# Side-chain requirements of a nanobody against a DUF2922 protein

The target was a DUF2922 domain-containing protein from Erysipelotrichales, represented by a sequence that may cover only one domain: MKLKLQVQFNNKNVETTNIEKLVKEDVKAQGVKMTTVDTLEVYYKPEDSSVYYVATTKTGEVVGNDQPLYIS

The starting binder was a nanobody (VHH) of 124 residues: QVQLVESVGGLVQPGDSLRLSCAASGPDFDKLLIAWFRQVPGKEREFVSHIFLYDLIRYADSVEGRFTISRDSAKRTVYLQMNTLAPEDTAAYYCAAFRLGRGPVRLLDGDASWGQGTLVTVSS

Predicted starting complex, target first:
């Protein structure tokens, strides 16, 4: 199954795959390979276009952002 | 520098509910990842649940659907609501606070603050 999910707020339309891409790039920028990630939890706030996440690796490491990421 | 104080646990029957709390002191409560772990004697600590900014919440498979983590920022407290308890949930429950920055943090080996532990016993 392929899922395409869009979120619209105040005439801004965001496809959730773009949120996923943004988060995965930040995970990699923090030195974590996506192949080692077990779970990825993502929060998107449309009001200010901010994104937060927590990734947990198979070995018990946790990585997240303490400053927002912004989706455009 | 974060100090954690856990509620008192209890002895309950299978199917009962129990709520644990973890009160945190120190700076930047809202920036802490707070997690619950549990430990059965002779076994390693086992992840139960965590909560982070904007209710980024994760549960272990064994408790998902039965346990609910939440927080009250005004009271600087995290709660673990444990429903439909079974004898296999018997353990010492620990809350832990982790400060996320840039880079990965290994929860069990990292710079975490730990509560004292609270015993939950579910009779068989």
């Amino acid at each position: 199954m392929k899922l395409k999910l869009q979120v619209q707020f105040n005439n801004k339309n965001v496809e959730t795959t773009n949120i996923e891409k943004l988060v995965k790039e930040d995970v990699k920028a923090q030195g974590v390979k996506m192949t080692t990630v077990d779970t990825l939890e993502v929060y998107y706030k449309p009001e200010d276009s901010s994104v937060y996440y927590v990734a947990t690796t198979k070995t018990g490491e946790v990585v997240g952002n303490d400053q927002p990421l912004y989706i455009s | 520098q974060v100090q954690l104080v856990e509620s008192v646990g209890g002895l309950v029957q299978p199917g009962d509910s129990l709520r644990l709390s973890c009160a945190a002191s120190g700076p930047d409560f809202d920036k802490l990842l707070i997690a619950w772990f549990r430990q059965v004697p002779g076994k390693e600590r086992e992840f139960v649940s965590h909560i982070f900014l904007y209710d980024l919440i994760r549960y272990a498979d064994s408790v998902e659907g039965r346990f609910t983590i939440s927080r009250d920022s005004a009271k600087r407290t995290v709660y673990l609501q444990m429903n439909t308890l079974a004898p296999e949930d018997t353990a010492a429950y620990y809350c832990a606070a982790f400060r996320l920055g840039r880079g990965p943090v290994r929860l069990l080996d990292g710079d975490a603050s730990w509560g004292q532990g609270t015993l939950v016993t579910v009779s068989s």

The site comprised the target's strands from Thr39 to Tyr43, Tyr52 to Thr56 and Gly60 to Gly64, together with adjoining loops and a helix bearing Asp26 and Gln30. The binder's CDR2 loop faced the first two strands, while CDR3 lay against the third and the helix. Residues are numbered sequentially along each chain, without an antibody numbering scheme.

All structures and effects on binding were computed, not measured. Each variant was built on and compared with the template, meaning the best design up to that point.

## CDR3 between the target's helix and strand

The first variant had valine in place of binder Leu100, which grazed target Val62, Gly64 and Asp66. It was predicted to bind more weakly, and the starting design remained the template. The variant could not be placed on the target with confidence, so no particular contact accounted for the loss.

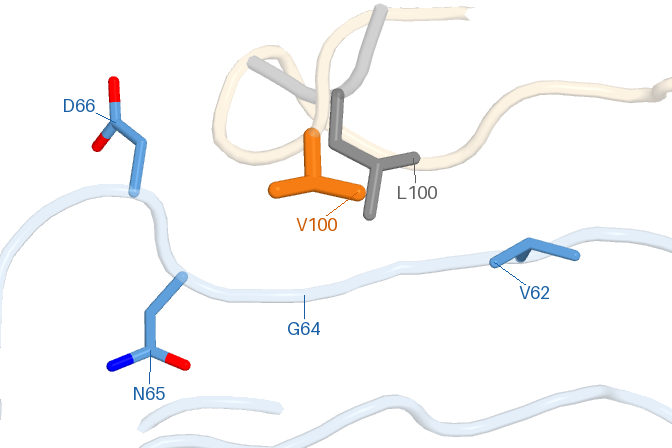
Valine (orange) in place of binder Leu100 (gray), with target Val62, Gly64, Asn65 and Asp66 in blue. Dashes in these pictures mark polar contacts in a single prediction; the text counts only contacts that most of the models share.

Tyrosine was next put in place of binder Phe98, which had no consistent contact with the target. Predicted binding was essentially unchanged, and the edit was not kept. The tyrosine made no lasting contact either, suggesting that its added hydroxyl had no partner within reach.

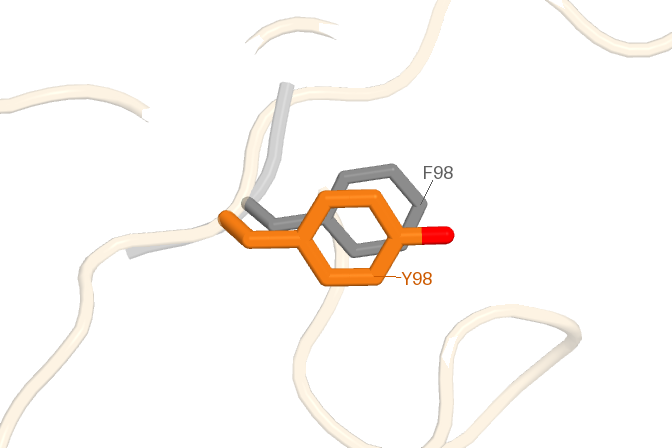
Tyrosine in place of binder Phe98, with no target residue near enough to be drawn.

Another variant carried phenylalanine in place of binder Gly101, a residue in marginal contact with target Gln30, Gly64 and Asp66. This edit was predicted to diminish binding and was dropped. Despite its size, the phenylalanine only brushed target Gln30. It may have restricted the loop's backbone without offering any packing in return.

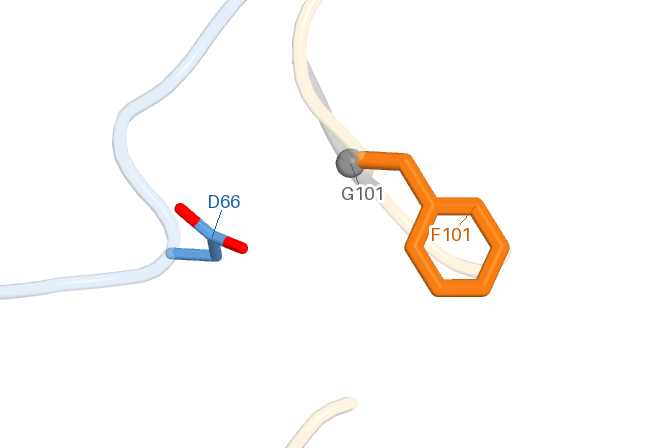
Phenylalanine in place of binder Gly101, near target Asp66.

Further along the loop, tyrosine was tried in place of binder Gly103, whose backbone formed a hydrogen bond with Gln30 on the target's helix. The variant was predicted to bind far worse, so glycine stayed. No reliable bound arrangement emerged. A backbone this close to the helix plausibly left little room for a side chain, or needed a conformation that glycine adopts most easily.

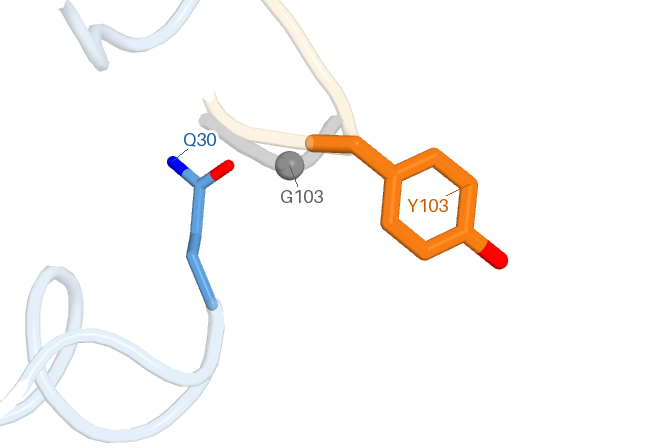
Tyrosine in place of binder Gly103, beside target Gln30.

Aspartate in place of binder Leu100 altered the side chain that lay lightly against target Val62, Gly64 and Asp66. Much weaker binding was predicted, and the template was left as it was. The variant's placement was too uncertain to assign contacts, although a carboxylate would be expected to sit poorly between the target's nonpolar Val62 and its likewise negative Asp66.

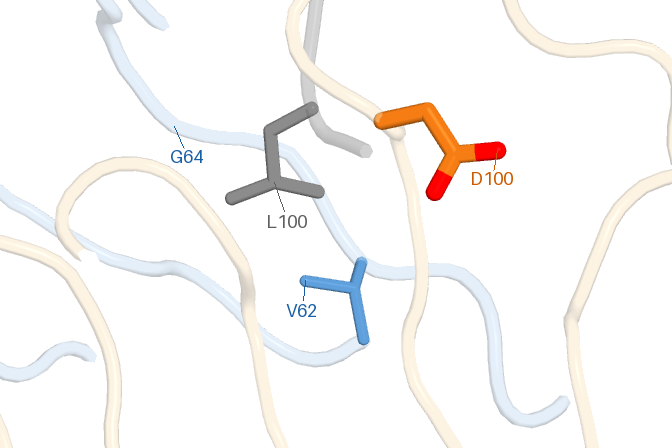
Aspartate in place of binder Leu100, superimposed on the template's pose, with target Val62 and Gly64.

The following variant had tryptophan in place of binder Leu107, which rested against target Val62. It was predicted to bind more tightly and became the template. The indole made only glancing contact with target Gly60 and Val62, so the contacts did not readily explain the gain. One possibility is that a broad ring suited the shallow surface beside a glycine.

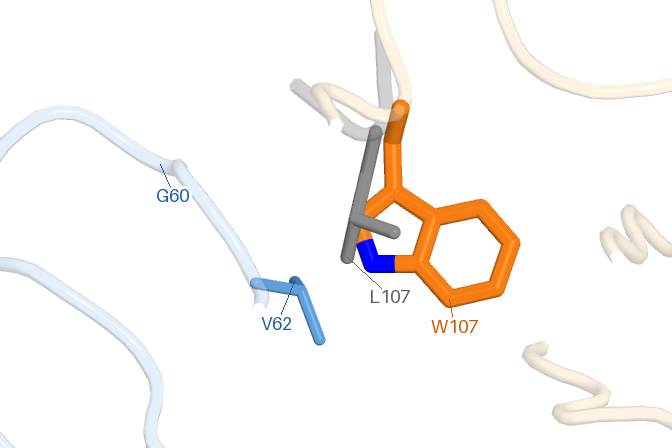
Tryptophan in place of binder Leu107, with target Gly60 and Val62.

## CDR2 beside target Val54

With Trp107 retained, tyrosine was introduced in place of binder Phe52, whose ring lay on target Val54. The edit was predicted to boost binding and was carried forward. Tyrosine preserved that packing and added a hydrogen bond to the backbone of target Asn65. The benefit probably came from the hydroxyl, which could reach a polar loop while the ring continued to cover a nonpolar patch.

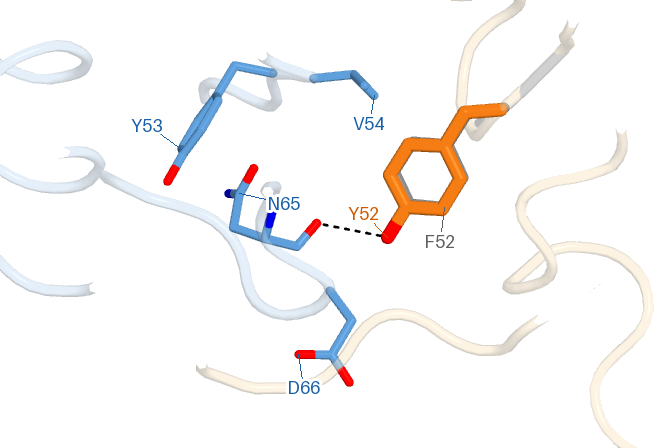
Tyrosine in place of binder Phe52, with target Tyr53, Val54, Asn65 and Asp66.

Threonine was then tested in place of the binder's new Tyr52, which linked target Val54 and Asn65. This variant was predicted to bind worse, and tyrosine was retained. Threonine scarcely reached target Val54 and lost the hydrogen bond, which suggested that a hydroxyl was of little use without the ring to position it. Elsewhere, binder Lys31 and Arg58 gained salt bridges to target Asp66 and Glu41, respectively, but binder Leu56 lost its packing against target Tyr52, as did binder Arg58 against target Thr39 and Thr56.

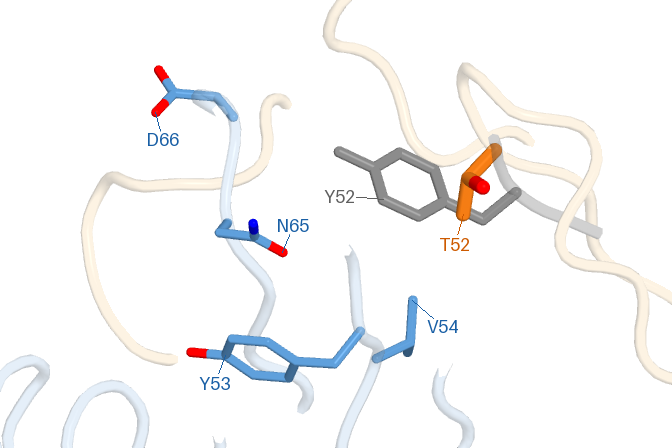
Threonine in place of binder Tyr52, with target Tyr53, Val54, Asn65 and Asp66.

## CDR2 and CDR3 across the target's strands

Proline was put in place of binder Leu100, which in this template sat against target Gly64. The variant was predicted to bind about equally well and was not adopted. Proline kept that contact while the surroundings shifted. Binder Leu33 met target Val54, binder Arg99 formed a salt bridge with target Asp66, and binder Gly101 made a backbone hydrogen bond with target Gly64. Binder Arg102, however, lost its salt bridge to target Asp26 and its packing against target Gln30, so gains and losses may have cancelled.

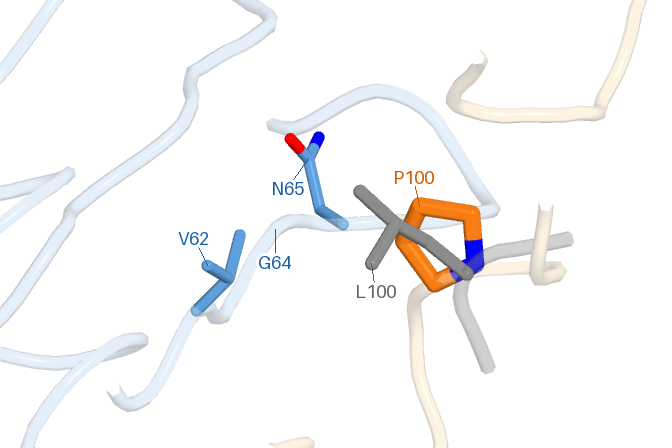
Proline in place of binder Leu100, with target Val62, Gly64 and Asn65.

In CDR2, valine was tried in place of binder Arg58, which hydrogen-bonded to target Thr39 and lay across that residue, Glu41 and Thr56. The prediction was for weaker binding, and arginine stayed. Valine touched target Glu41 and formed a backbone hydrogen bond to it, but reached neither threonine. A short, branched side chain apparently could not span the neighbouring strands as arginine had.

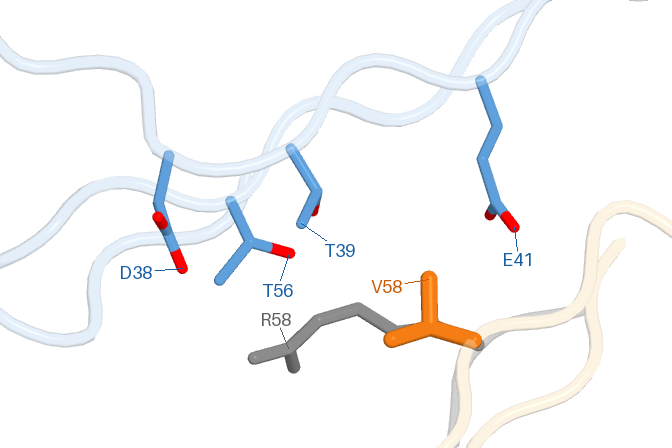
Valine in place of binder Arg58, with target Asp38, Thr39, Glu41 and Thr56.

The next edit placed isoleucine in place of binder Phe98, which by now just skirted target Val62. It made no appreciable difference to predicted binding and was set aside. Isoleucine had no persistent target contact. Together with the earlier tyrosine variant, this implied that the position contributed little to the interface.

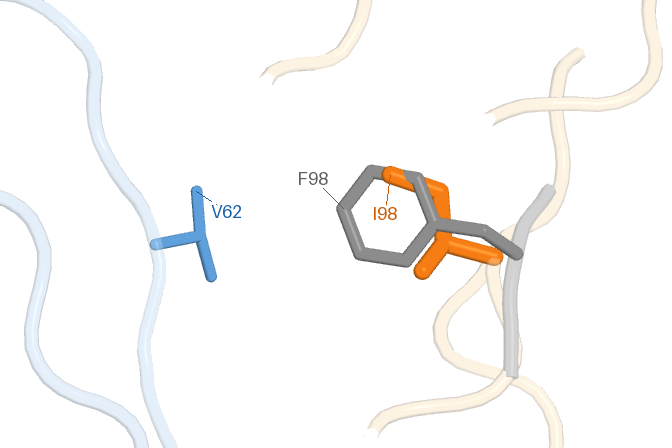
Isoleucine in place of binder Phe98, near target Val62.

Valine in place of binder Leu100 was then examined on the template carrying Tyr52 and Trp107, where the leucine contacted target Gly64. Here the variant was predicted to bind better, and it became the template. Valine fitted against target Gly64, Asn65 and Asp66, extending the contact from the strand into the loop. Because the same edit had been unfavorable in the starting design, the intervening edits may have seated the binder so that a compact side chain could nestle there. Their separate roles in this reversal were not tested.

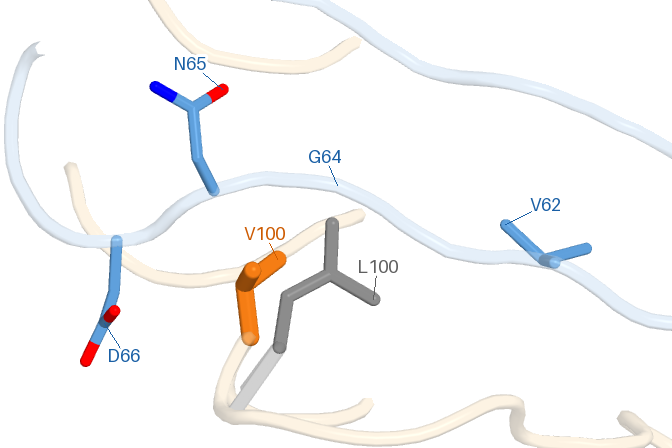
Valine in place of binder Leu100, with target Val62, Gly64, Asn65 and Asp66.

On this template, phenylalanine was introduced in place of binder Leu56, which was nested among target Glu41, Val42, Tyr43, Tyr52, Tyr53 and Val54. The edit was predicted to diminish binding sharply and was discarded. The ring retained only target Tyr43 and Tyr52 as partners. Binder Tyr54 exchanged target Tyr43 for Lys45, and binder Lys31 and Ile57 lost their hydrogen bonds to the target, although binder Arg58 gained a salt bridge to target Glu41. The rigid ring was probably too bulky for the hollow that leucine filled, and so displaced its neighbours.

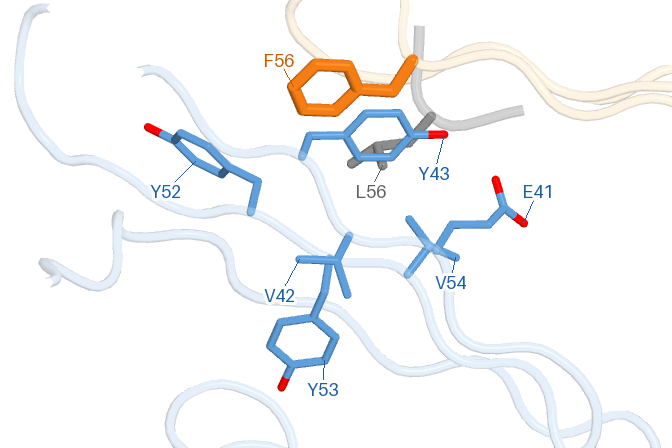
Phenylalanine in place of binder Leu56, among target Glu41, Val42, Tyr43, Tyr52, Tyr53 and Val54.

## CDR3 at target Thr59, Glu61 and Gln30

Alanine was put in place of binder Arg106, which lay along target Glu61 and hydrogen-bonded to both the backbone and the side chain of target Thr59. The variant was predicted to bind more weakly and was not kept. Alanine made only faint contact with target Gly60 and Glu61, presumably because a methyl group offered neither the reach nor the hydrogen-bond donors of arginine.

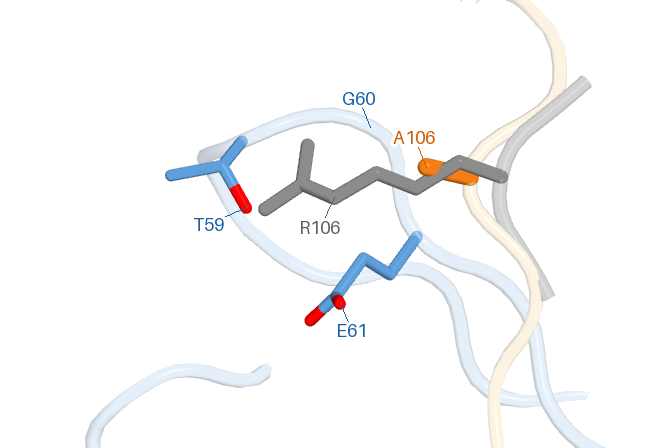
Alanine in place of binder Arg106, with target Thr59, Gly60 and Glu61.

Lysine was tested in place of binder Gly103, whose backbone still bonded to target Gln30. Far worse binding was predicted, leaving the template unchanged. The hydrogen bond disappeared, and lysine merely skimmed target Gln30, Val62 and Val63. Binder Val100 also parted from target Asp66, and binder Leu56 from target Tyr52 and Val54. Since both a flexible, charged residue and an aromatic one had fared so poorly here, the likely requirement was glycine's small size or backbone freedom.

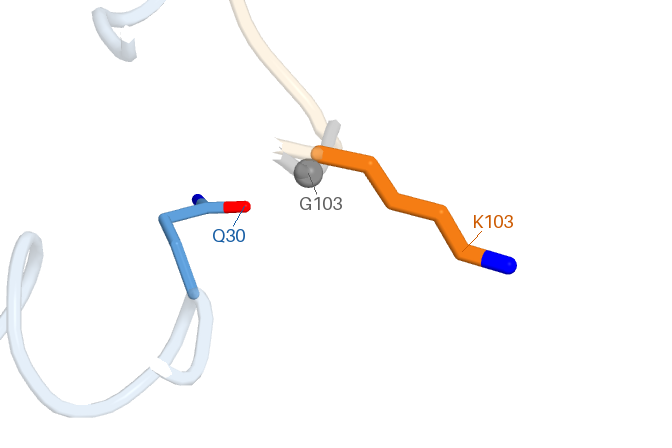
Lysine in place of binder Gly103, beside target Gln30.

Isoleucine in place of binder Arg106 changed the residue that bonded to target Thr59 and covered target Glu61. This edit was predicted to diminish binding, and arginine was retained. Isoleucine still packed against target Glu61 but made no hydrogen bonds to target Thr59. Binder Gly101 gained a backbone bond to target Gly64, whereas binder Arg102 lost its hold on the helix and binder Val100 no longer touched target Asn65. Taken with the alanine result, this suggested that packing alone could not replace arginine's polar contacts.

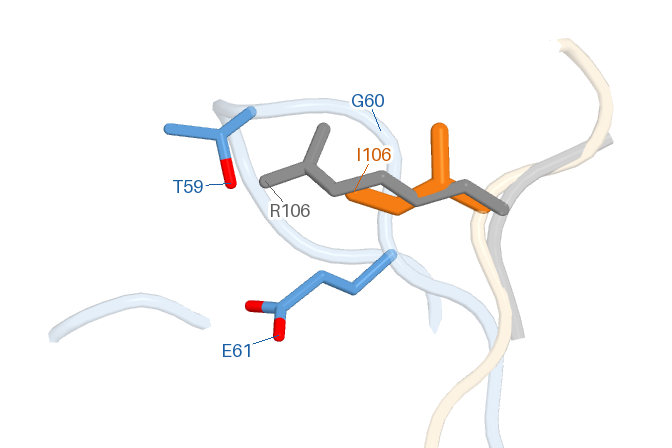
Isoleucine in place of binder Arg106, with target Thr59, Gly60 and Glu61.

## The interface as a whole

The best design combined tyrosine in place of Phe52, valine in place of Leu100 and tryptophan in place of Leu107. It was predicted to bind far better than the starting nanobody, and its interface was modelled with moderate confidence.

Its sequence was: QVQLVESVGGLVQPGDSLRLSCAASGPDFDKLLIAWFRQVPGKEREFVSHIYLYDLIRYADSVEGRFTISRDSAKRTVYLQMNTLAPEDTAAYYCAAFRVGRGPVRWLDGDASWGQGTLVTVSS

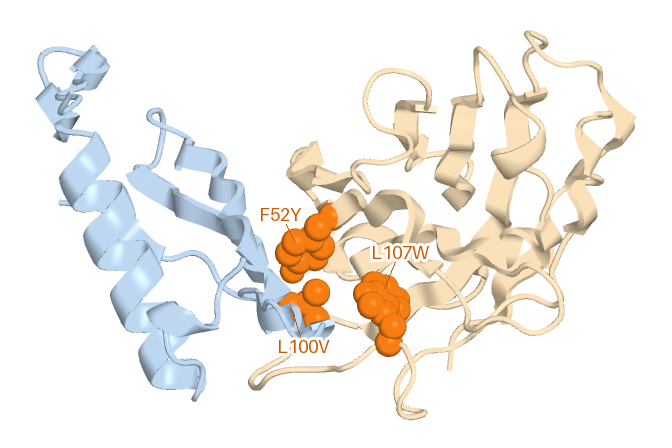
The final complex, with the target in pale blue, the binder in pale orange and the edited binder side chains Tyr52, Val100 and Trp107 as orange spheres.

In CDR2, the predictions favored a close fit to the target's strands. This meant leucine at binder position 56, in the hollow beside target Tyr43 and Tyr52, and tyrosine at binder position 52, to cover target Val54 and bond to the backbone of target Asn65. At binder position 58, the long arginine side chain that reached target Thr39 and Thr56 was preferred.

In CDR3, they favored glycine at position 103, against target Gln30, and arginine at position 106, bonded to target Thr59. Between these, binder Pro104 packed against target Val32 and Glu61, and binder Val105 paired its backbone with target Val62, though neither was varied. Tryptophan was preferred at binder position 107, where it rested on target Val62 in the final complex. Valine suited binder position 100, but only in the template that already held the other two edits, while position 98 tolerated both replacements tried.

The predictions argued against large side chains at the binder's Gly101 and especially Gly103, a negative charge at position 100, an aromatic ring at position 56, and shorter side chains at positions 52, 58 and 106.